The starting design was a nanobody (VHH) that sat against a SnoaL-like protein from Solirubrobacter, using all three of its complementarity-determining regions (CDRs) and part of its framework. Every structure and binding outcome described here is a prediction from a modelled interface, and none was measured.

Target sequence: MTNDRVAVATLIARLYELLDEQRFDELDSVYADDAVLRFPNGELRGLTEVTAKARARAEQYPRMQHLNTDLRVEVDGDRAHGRSNHLAIHFEASGKRYDAGLVHHFEAARTAVGWRLVRVTGDLVWST

Starting nanobody: EVQLVESGGGLVQAGGSLRLSCVASGITGGLKWVAWYRQPPGNERDWVATIFNDRLFYADSVKGRFTVSRDNAKNTLYLQMNSLEPEDTATYYCWDADRDIWGQGTLVTVSS

Here is the predicted structure of the unmutated complex.
Amino acid sequence: MTNDRVAVATLIARLYELLDEQRFDELDSVYADDAVLRFPNGELRGLTEVTAKARARAEQYPRMQHLNTDLRVEVDGDRAHGRSNHLAIHFEASGKRYDAGLVHHFEAARTAVGWRLVRVTGDLVWST
Amino acid sequence: EVQLVESGGGLVQAGGSLRLSCVASGITGGLKWVAWYRQPPGNERDWVATIFNDRLFYADSVKGRFTVSRDNAKNTLYLQMNSLEPEDTATYYCWDADRDIWGQGTLVTVSS
């Protein structure tokens, strides 16, 4: 049985699995080539910039975990929107910890090879 | 019961070298995230170096002079300290970050 809401939710879960396991060469399986990430401190445009930022963060924080909860997904034809609470946990090599709580908004589009994220926006709620 | 025991500290002249060891006992699964810290007299503990899985990290103040390494068969962490300076004088501790366990420390004194 095909369920587009499940497919989009699975895509979002896979994104954070890839980031946590530092499988950056596989990010094209979850992001569209022209994906846009928008956060309070800046914007990243396209898979190349997004991947480079992910690698740079892994150098800054060798251990990370992204927890994505209370996900709601609404599908409208070949487009989908998602919203979640997001907890990002980071450790520097020293053991120093930095955490952030956000609300994430997702936009996804159906492509010839499946669903892909085209936009992720993060609204910061708190940080340590 | 898990324990970390440092050894190899002592008095050394500036420019000299010293190798510290940290032996872990009572552990299973090896030493995956382990670090050296140091506490200069009258100061806070400062991070020195870390081994996280296969990756090595160093504080800027020790890069090029100190080398951290690990022997998982012996559950031992090492710190090779070269080109020692009086500012390196401190009690050196090893730390298992995942278990949040510290050793008792070993004193290194670098004389000018």
């Amino acid at each position: 049985m095909t369920n587009d809401r499940v497919a989009v939710a699975t895509l979002i879960a896979r994104l954070y699995e890839l980031l946590d396991e530092q499988r950056f060469d596989e990010l094209d399986s979850v992001y569209a080539d022209d994906a846009v990430l928008r956060f309070p401190n800046g914007e990243l445009r396209g898979l190349t910039e997004v991947t480079a930022k992910a690698r740079a963060r892994a150098e800054q924080y060798p251990r990370m975990q992204h927890l994505n909860t209370d996900l709601r997904v609404e599908v409208d034809g070949d487009r989908a929107h998602g919203r979640s609470n997001h907890l990002a946990i980071h450790f520097e090599a020293s053991g120093k910890r930095y955490d952030a709580g956000l609300v994430h908004h997702f936009e996804a589009a159906r492509t010839a090879v499946g669903w892909r994220l085209v936009r992720v926006t993060g609204d910061l709620v708190w940080s340590t | 019961e898990v324990q970390l025991v440092e050894s190899g500290g002592g008095l050394v002249q500036a420019g000299g070298s010293l190798r510290l060891s940290c032996v872990a006992s009572g552990i299973t699964g090896g030493l995956k995230w382990v670090a050296w810290y140091r506490q200069p007299p009258g100061n806070e503990r400062d991070w020195v170096a870390t081994i996280f899985n296969d990756r090595l990290f160093y504080a800027d103040s020790v890069k090029g002079r100190f080398t951290v390494s690990r022997d998982n068969a012996k559950n031992t962490l090492y710190l090779q300290m070269n080109s020692l300076e009086p500012e390196d004088t401190a009690t050196y501790y090893c730390w298992d970050a995942d278990r949040d366990i510290w050793g008792q420390g070993t004193l290194v004194t670098v004389s000018s």

Residues are numbered sequentially along each chain, without an antibody numbering scheme. The site centred on two stretches of the target, one around Pro62 and Arg63 and the other running from Phe91 to Gly95. The nanobody's Trp33 spanned both, packing against Arg63, Phe91 and Gly95 and hydrogen-bonding to the backbone of Ala93. Its Tyr37, Trp47 and Thr50 held the target's Ala93–Ser94 loop. In CDR2, Phe52 and Phe57 lay against target Pro62, while Arg55 reached target Ala58 and Glu59. In CDR3, Trp95 covered target Gly95, and Asp98 formed a salt bridge with target Arg63.

Round 1 made the substitution A97V, and predicted affinity increased. Ala97, in CDR3, had made no lasting contact with the target, whereas valine just reached target Gly95. Glycine has no side chain, so a neighbouring group can approach its backbone closely, and the added methyl groups may have filled a little empty space there. The variant became the baseline, the design on which further substitutions were made and against which they were judged.

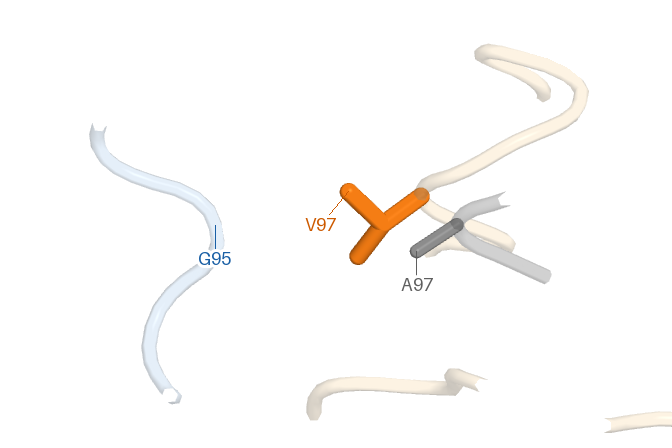
A97V beside target Gly95, with the old side chain in gray, the new one in orange and the target in blue. Only one of the repeated predictions is pictured each time, with dashes for its possible hydrogen bonds; some don't hold up in repeat predictions, and the text doesn't count them.

Round 2 introduced T50F, which gave a far poorer predicted binder. Thr50, in CDR2, had packed against target Ala93 and hydrogen-bonded to its backbone. With phenylalanine there, the nanobody could no longer be placed reliably on the target. The ring has no hydroxyl to offer and was probably too large for a position so close to the target's loop. The baseline kept Thr50.

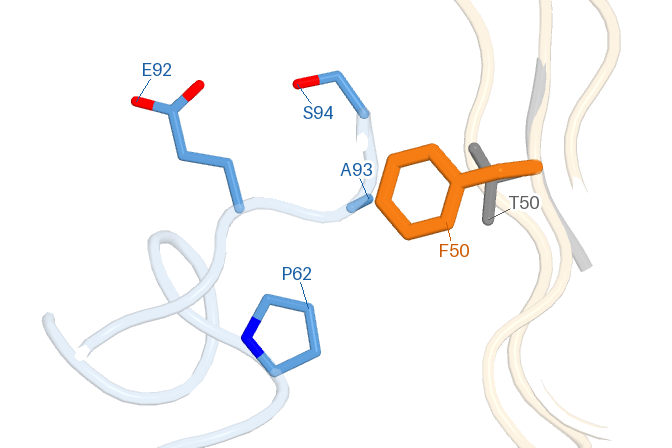
T50F laid onto the earlier design's pose, with target Pro62, Glu92, Ala93 and Ser94.

In round 3, W33F and F52W together were predicted to boost binding. In CDR1, Phe33 gave up the tryptophan's hydrogen bond to target Ala93 but still packed against Arg63, Phe91 and Gly95. In CDR2, Trp52 presented a broader ring to the same partners as before, target Pro62 and Arg63. Flat aromatic faces suit both a proline ring and an arginine's guanidinium group. Elsewhere, Val97 gained packing against target Phe91, and Arg55 exchanged its salt bridge with target Glu59 for a hydrogen bond to the Pro62 backbone. Redistributing the aromatic bulk may have improved the fit, although neither substitution could be credited alone. Both were carried forward.

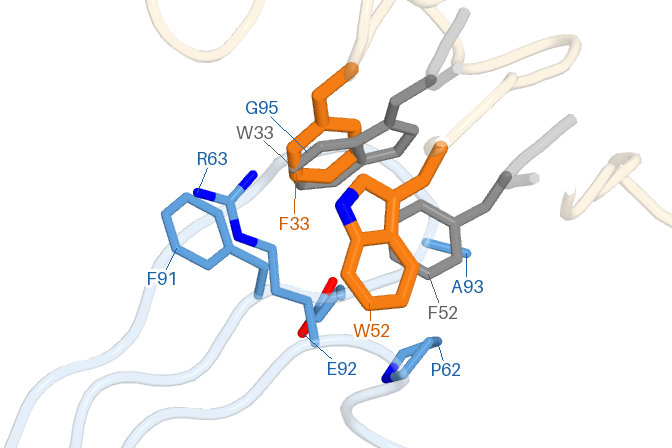
W33F and F52W among target Pro62, Arg63, Phe91, Glu92, Ala93 and Gly95.

Round 4 paired F33Y with D98G, and predicted affinity decreased sharply. Tyr33 retained none of the phenylalanine's steady contacts, and Gly98 had no side chain with which to pair with target Arg63. New packing between Trp52 and target Phe91 did not compensate. The added hydroxyl may have been hard to accommodate, but the loss of the salt bridge could also have accounted for the result. Neither substitution was kept.

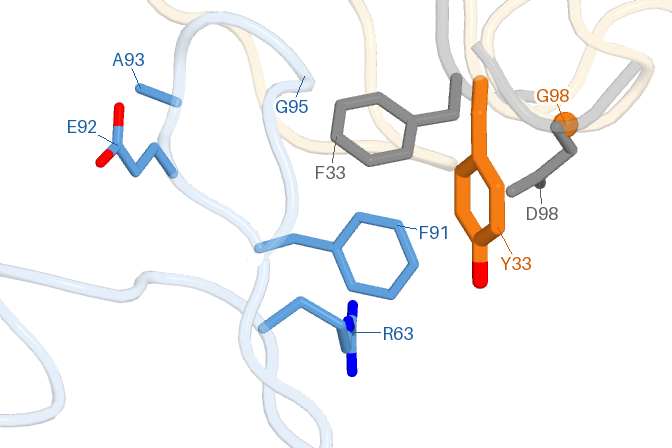
F33Y and D98G with target Arg63, Phe91, Glu92, Ala93 and Gly95.

Round 5 combined K32N, D54G and L56T, yielding a design expected to be a stronger binder. Asn32, in CDR1, brushed target Arg63, with which the lysine had made no steady contact. Positions 54 and 56, in CDR2, did not engage the target before or after, so the contacts explained little of the gain. Removing a positive charge near Arg63 may have helped, as may the freedom that glycine gives a loop, but these effects were not separated. All three substitutions entered the baseline.

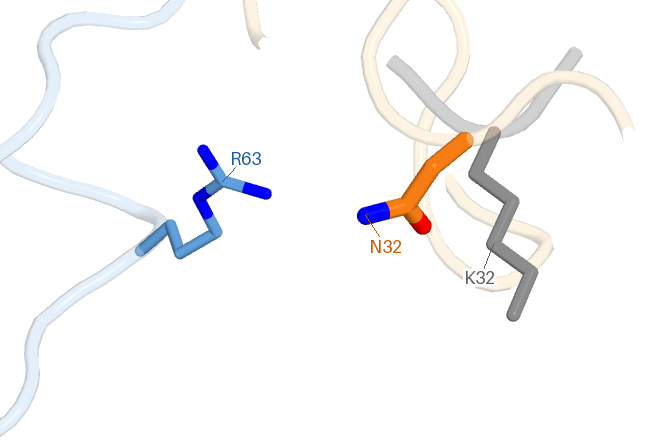
K32N beside target Arg63.

The substitutions of round 6, A35L and F57V, were expected to hurt binding badly. Ala35, in CDR1, had lightly touched target Ser94, and the longer leucine grazed Ala93, Ser94 and Gly95 without packing firmly. Val57 still met target Pro62 and Ala93, though with a smaller side chain. Trp47 gained a hydrogen bond to the backbone of target Ala93, while Phe33 lost its packing on target Gly95. Leucine may have crowded the loop while valine covered less of the surface beside it. The baseline was unchanged.

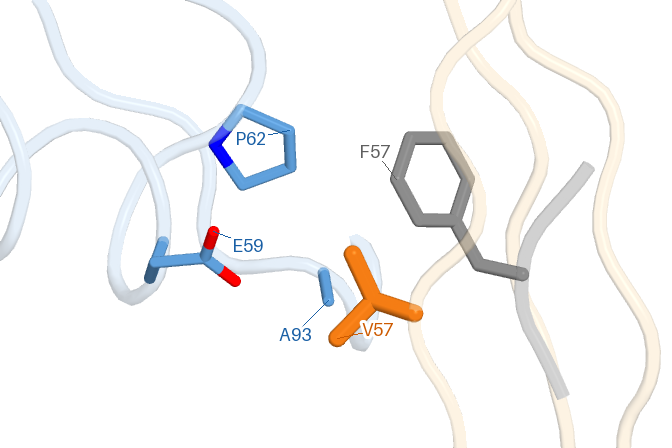
F57V with target Glu59, Pro62 and Ala93.

Round 7 tested F57I alone and produced a poorer predicted binder. Isoleucine rested against target Pro62 and Ala93, just as phenylalanine had. Because both side chains are hydrophobic and their partners were the same, the difference probably lay in size and shape, with a flat ring covering this patch better than a branched chain. Phe57 stayed.

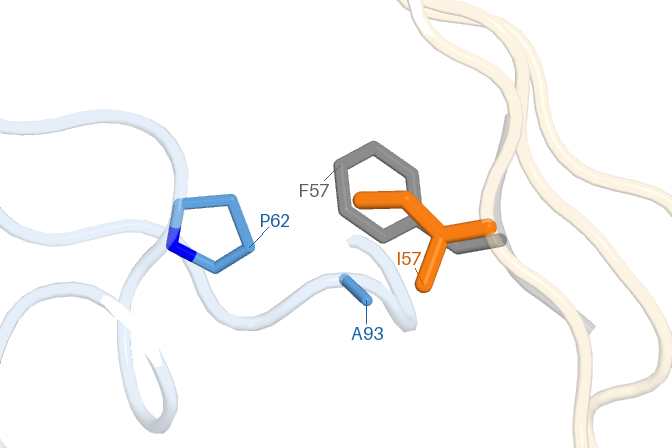
F57I against target Pro62 and Ala93.

In round 8, T50F, W95K and D98P were predicted to diminish binding greatly. No dependable bound arrangement emerged. The substitutions removed the hydroxyl that bonded to target Ala93, the ring that covered Gly95 and the carboxylate that paired with Arg63. Since T50F had already been enough to unsettle an earlier baseline, the result said little about the two CDR3 substitutions. All three were discarded.

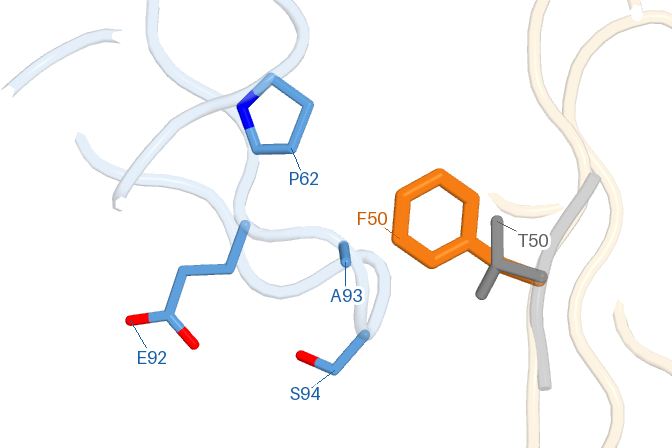
T50F superimposed on the earlier design's pose, near target Pro62, Glu92, Ala93 and Ser94.

Round 9 tried T50L with D98Q, and the variant was expected to be a much weaker binder. Its position on the target was again uncertain. Leucine's side chain cannot reproduce the threonine's hydrogen bond to target Ala93, and neutral glutamine cannot form a salt bridge with target Arg63. Either loss may have contributed, and the pair was set aside.

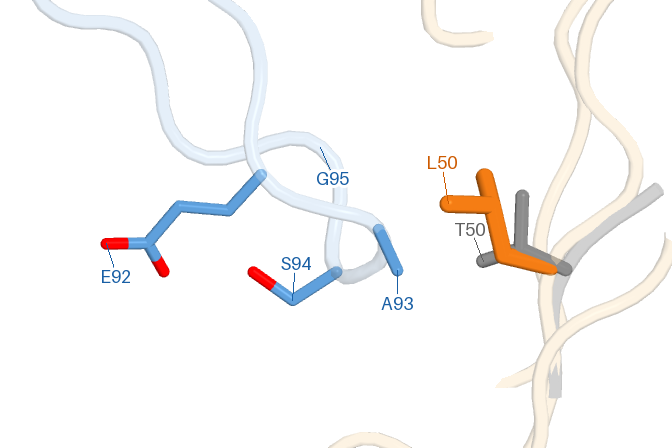
T50L laid onto the earlier design's pose, beside target Glu92, Ala93, Ser94 and Gly95.

Round 10 altered CDR2 with T50R, R55F and F57G, and predicted affinity decreased steeply. In the baseline, Thr50 and Arg55 had hydrogen-bonded to the target backbone at Ala93 and Pro62, respectively, and Phe57 had packed against both residues. The variant had no trustworthy pose from which to read new contacts. It plausibly suffered from a long, charged side chain in the threonine's small space, together with the loss of the other CDR2 interactions. The baseline stood.

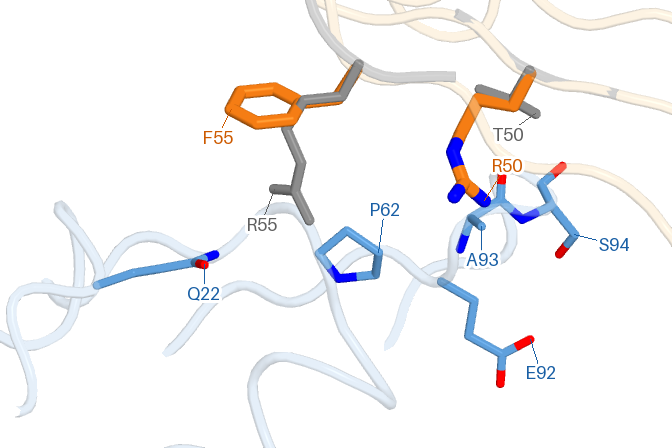
T50R and R55F overlaid on the earlier design's pose, with target Gln22, Pro62, Glu92, Ala93 and Ser94.

Round 11 restored three starting residues through F33W, W52F and V97A, giving a far poorer predicted binder. Trp33 packed against target Arg63, Phe91, Glu92 and Ala93, but not Gly95. Phe52 met target Pro62 and Arg63, whereas Trp52 in this baseline packed only against Arg63. Ala97 lost the valine's packing on target Phe91 and Gly95. Thinner coverage of that patch was one likely cost, and the extra partners at positions 33 and 52 did not make for a better design. The reversions were dropped.

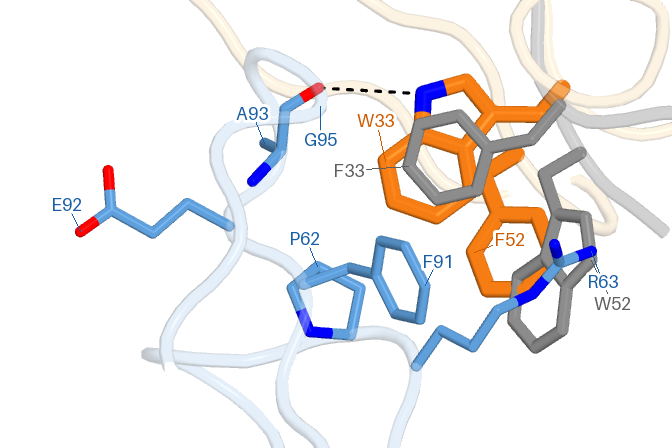
F33W and W52F among target Pro62, Arg63, Phe91, Glu92, Ala93 and Gly95.

N32Y, in round 12, was expected to hurt binding. Despite its size, tyrosine made only the same glancing contact with target Arg63 as asparagine, and Trp52 gained packing against target Pro62. These contacts did not explain the decrease. Asn32 was retained.

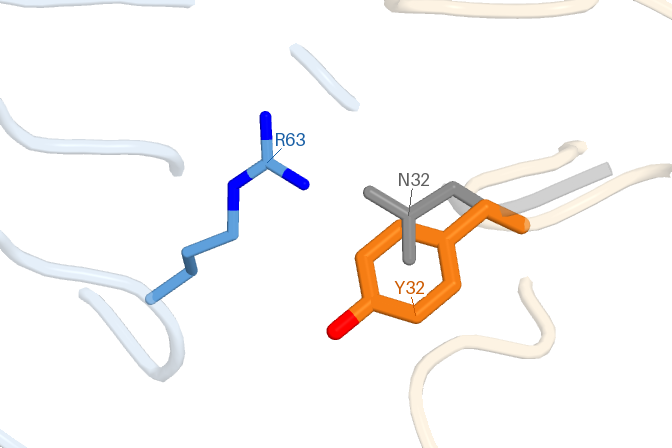
N32Y beside target Arg63.

Round 13 made the single substitution D98T, which was predicted to diminish binding severely. Threonine still reached target Arg63, but a hydrogen bond replaced the salt bridge. Trp52 picked up packing on target Gln22 and Pro62, while Phe33 no longer packed against Gly95. The comparison suggested that a neutral hydrogen-bonding partner could not stand in for a negative charge opposite this arginine. The baseline kept Asp98.

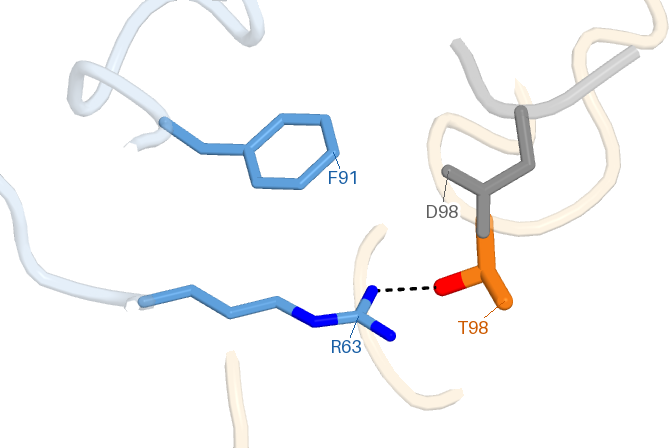
D98T with target Arg63 and Phe91.

With W52S, F57Y and V97K, round 14 produced a design expected to be a much weaker binder. Ser52 only skimmed target Pro62 and lost the tryptophan's packing against Arg63. Tyr57 kept the phenylalanine's partners, adding packing on target Glu59 and a hydrogen bond to the Ala58 backbone. Lys97 still lay against target Phe91 and Gly95, while Phe33 shifted from Phe91 to Pro62. Losing the large ring at position 52, or bringing a charge to a nonpolar patch, may have outweighed whatever tyrosine offered. None of the three was adopted.

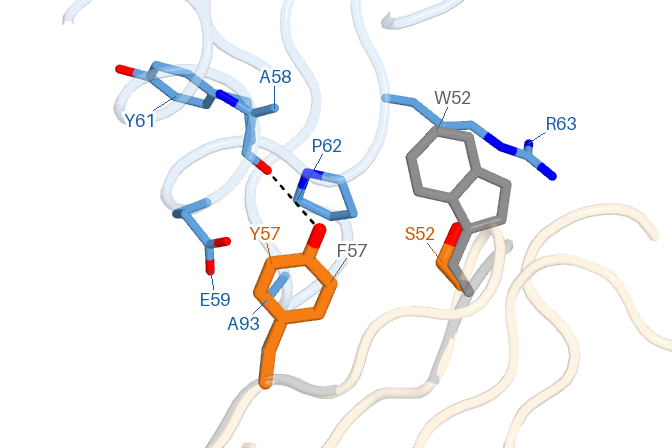
F57Y and W52S, with the old binder laid onto the new pose, near target Ala58, Glu59, Tyr61, Pro62, Arg63 and Ala93.

Round 15 examined D98Q by itself, and predicted affinity decreased greatly. Glutamine made no persistent contact with the target. Along with the salt bridge went the packing of Phe33 on target Arg63 and of Val97 on target Phe91. Aspartate may therefore have helped to organize the neighbouring contacts as well as supplying charge, and it remained in the baseline.

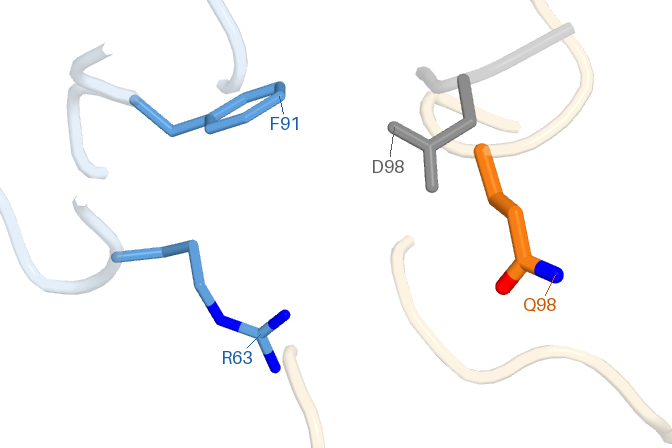
D98Q with target Arg63 and Phe91.

Round 16 brought together A35P, T50I and F57W, and the result was a poorer predicted binder. Pro35 packed against target Ser94, which alanine had only grazed, and Trp57 kept the contacts with target Pro62 and Ala93. Ile50 packed against Ala93 but lacked the threonine's hydrogen bond. Elsewhere, Trp47 gained a hydrogen bond to the Ala93 backbone, Arg55 gained one to target Gln22, and Trp52 packed against Pro62. The missing hydroxyl may have cost more than these additions returned, although no substitution was isolated. Unlike the other variants at position 50, this one retained a defined pose, perhaps because isoleucine shares threonine's branching at the beta carbon. It was not carried forward.

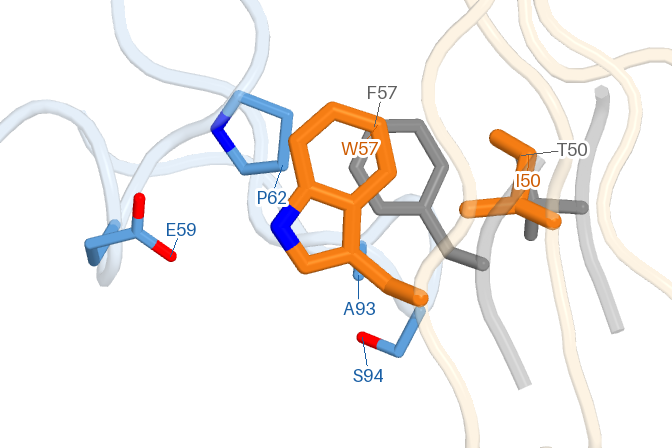
F57W and T50I with target Glu59, Pro62, Ala93 and Ser94.

The best design overall was the baseline established in round 5, carrying K32N, W33F, F52W, D54G, L56T and A97V. It was a far better predicted binder than the starting nanobody, and its interface was modelled with confidence.

Final nanobody: EVQLVESGGGLVQAGGSLRLSCVASGITGGLNFVAWYRQPPGNERDWVATIWNGRTFYADSVKGRFTVSRDNAKNTLYLQMNSLEPEDTATYYCWDVDRDIWGQGTLVTVSS

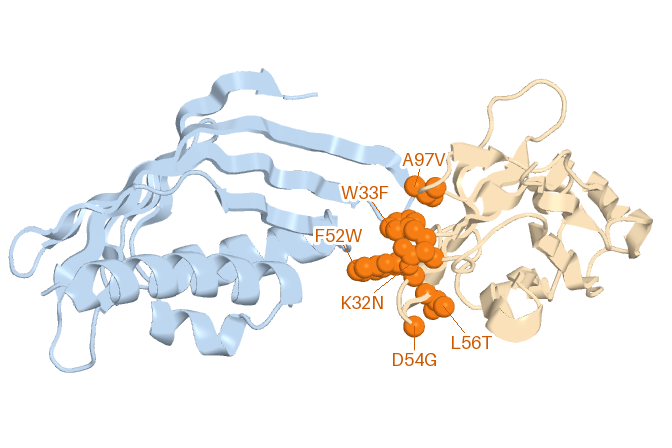
The whole final complex, with the target in pale blue, the nanobody in pale orange and the side chains that differ from the start as orange spheres.

Taken together, the predictions favored a binder that met target Arg63 with a negative charge and aromatic rings. Asp98 supplied the charge, and every variant that replaced it fared much worse. Phe33 and Trp52 supplied the rings and were preferred as a pair to the reverse arrangement. At the target's Ala93–Ser94 loop, the predictions favored a small, hydrogen-bonding Thr50, accompanied by Tyr37 and Trp47, which were never varied. They also favored nonpolar cover on either side, with the ring of Phe57 over target Pro62 and Ala93, and Val97 over target Phe91 and Gly95 alongside Trp95. Asn32, Gly54 and Thr56 were beneficial as a group, for reasons the contacts left unclear.

The clearest things to avoid were a neutral residue at binder position 98, a bulky one at 50, a branched aliphatic one at 57 and tyrosine at 32. Several variants gained contacts elsewhere and still lost predicted affinity, so the predictions favored preserving the central interactions over adding new ones at their expense.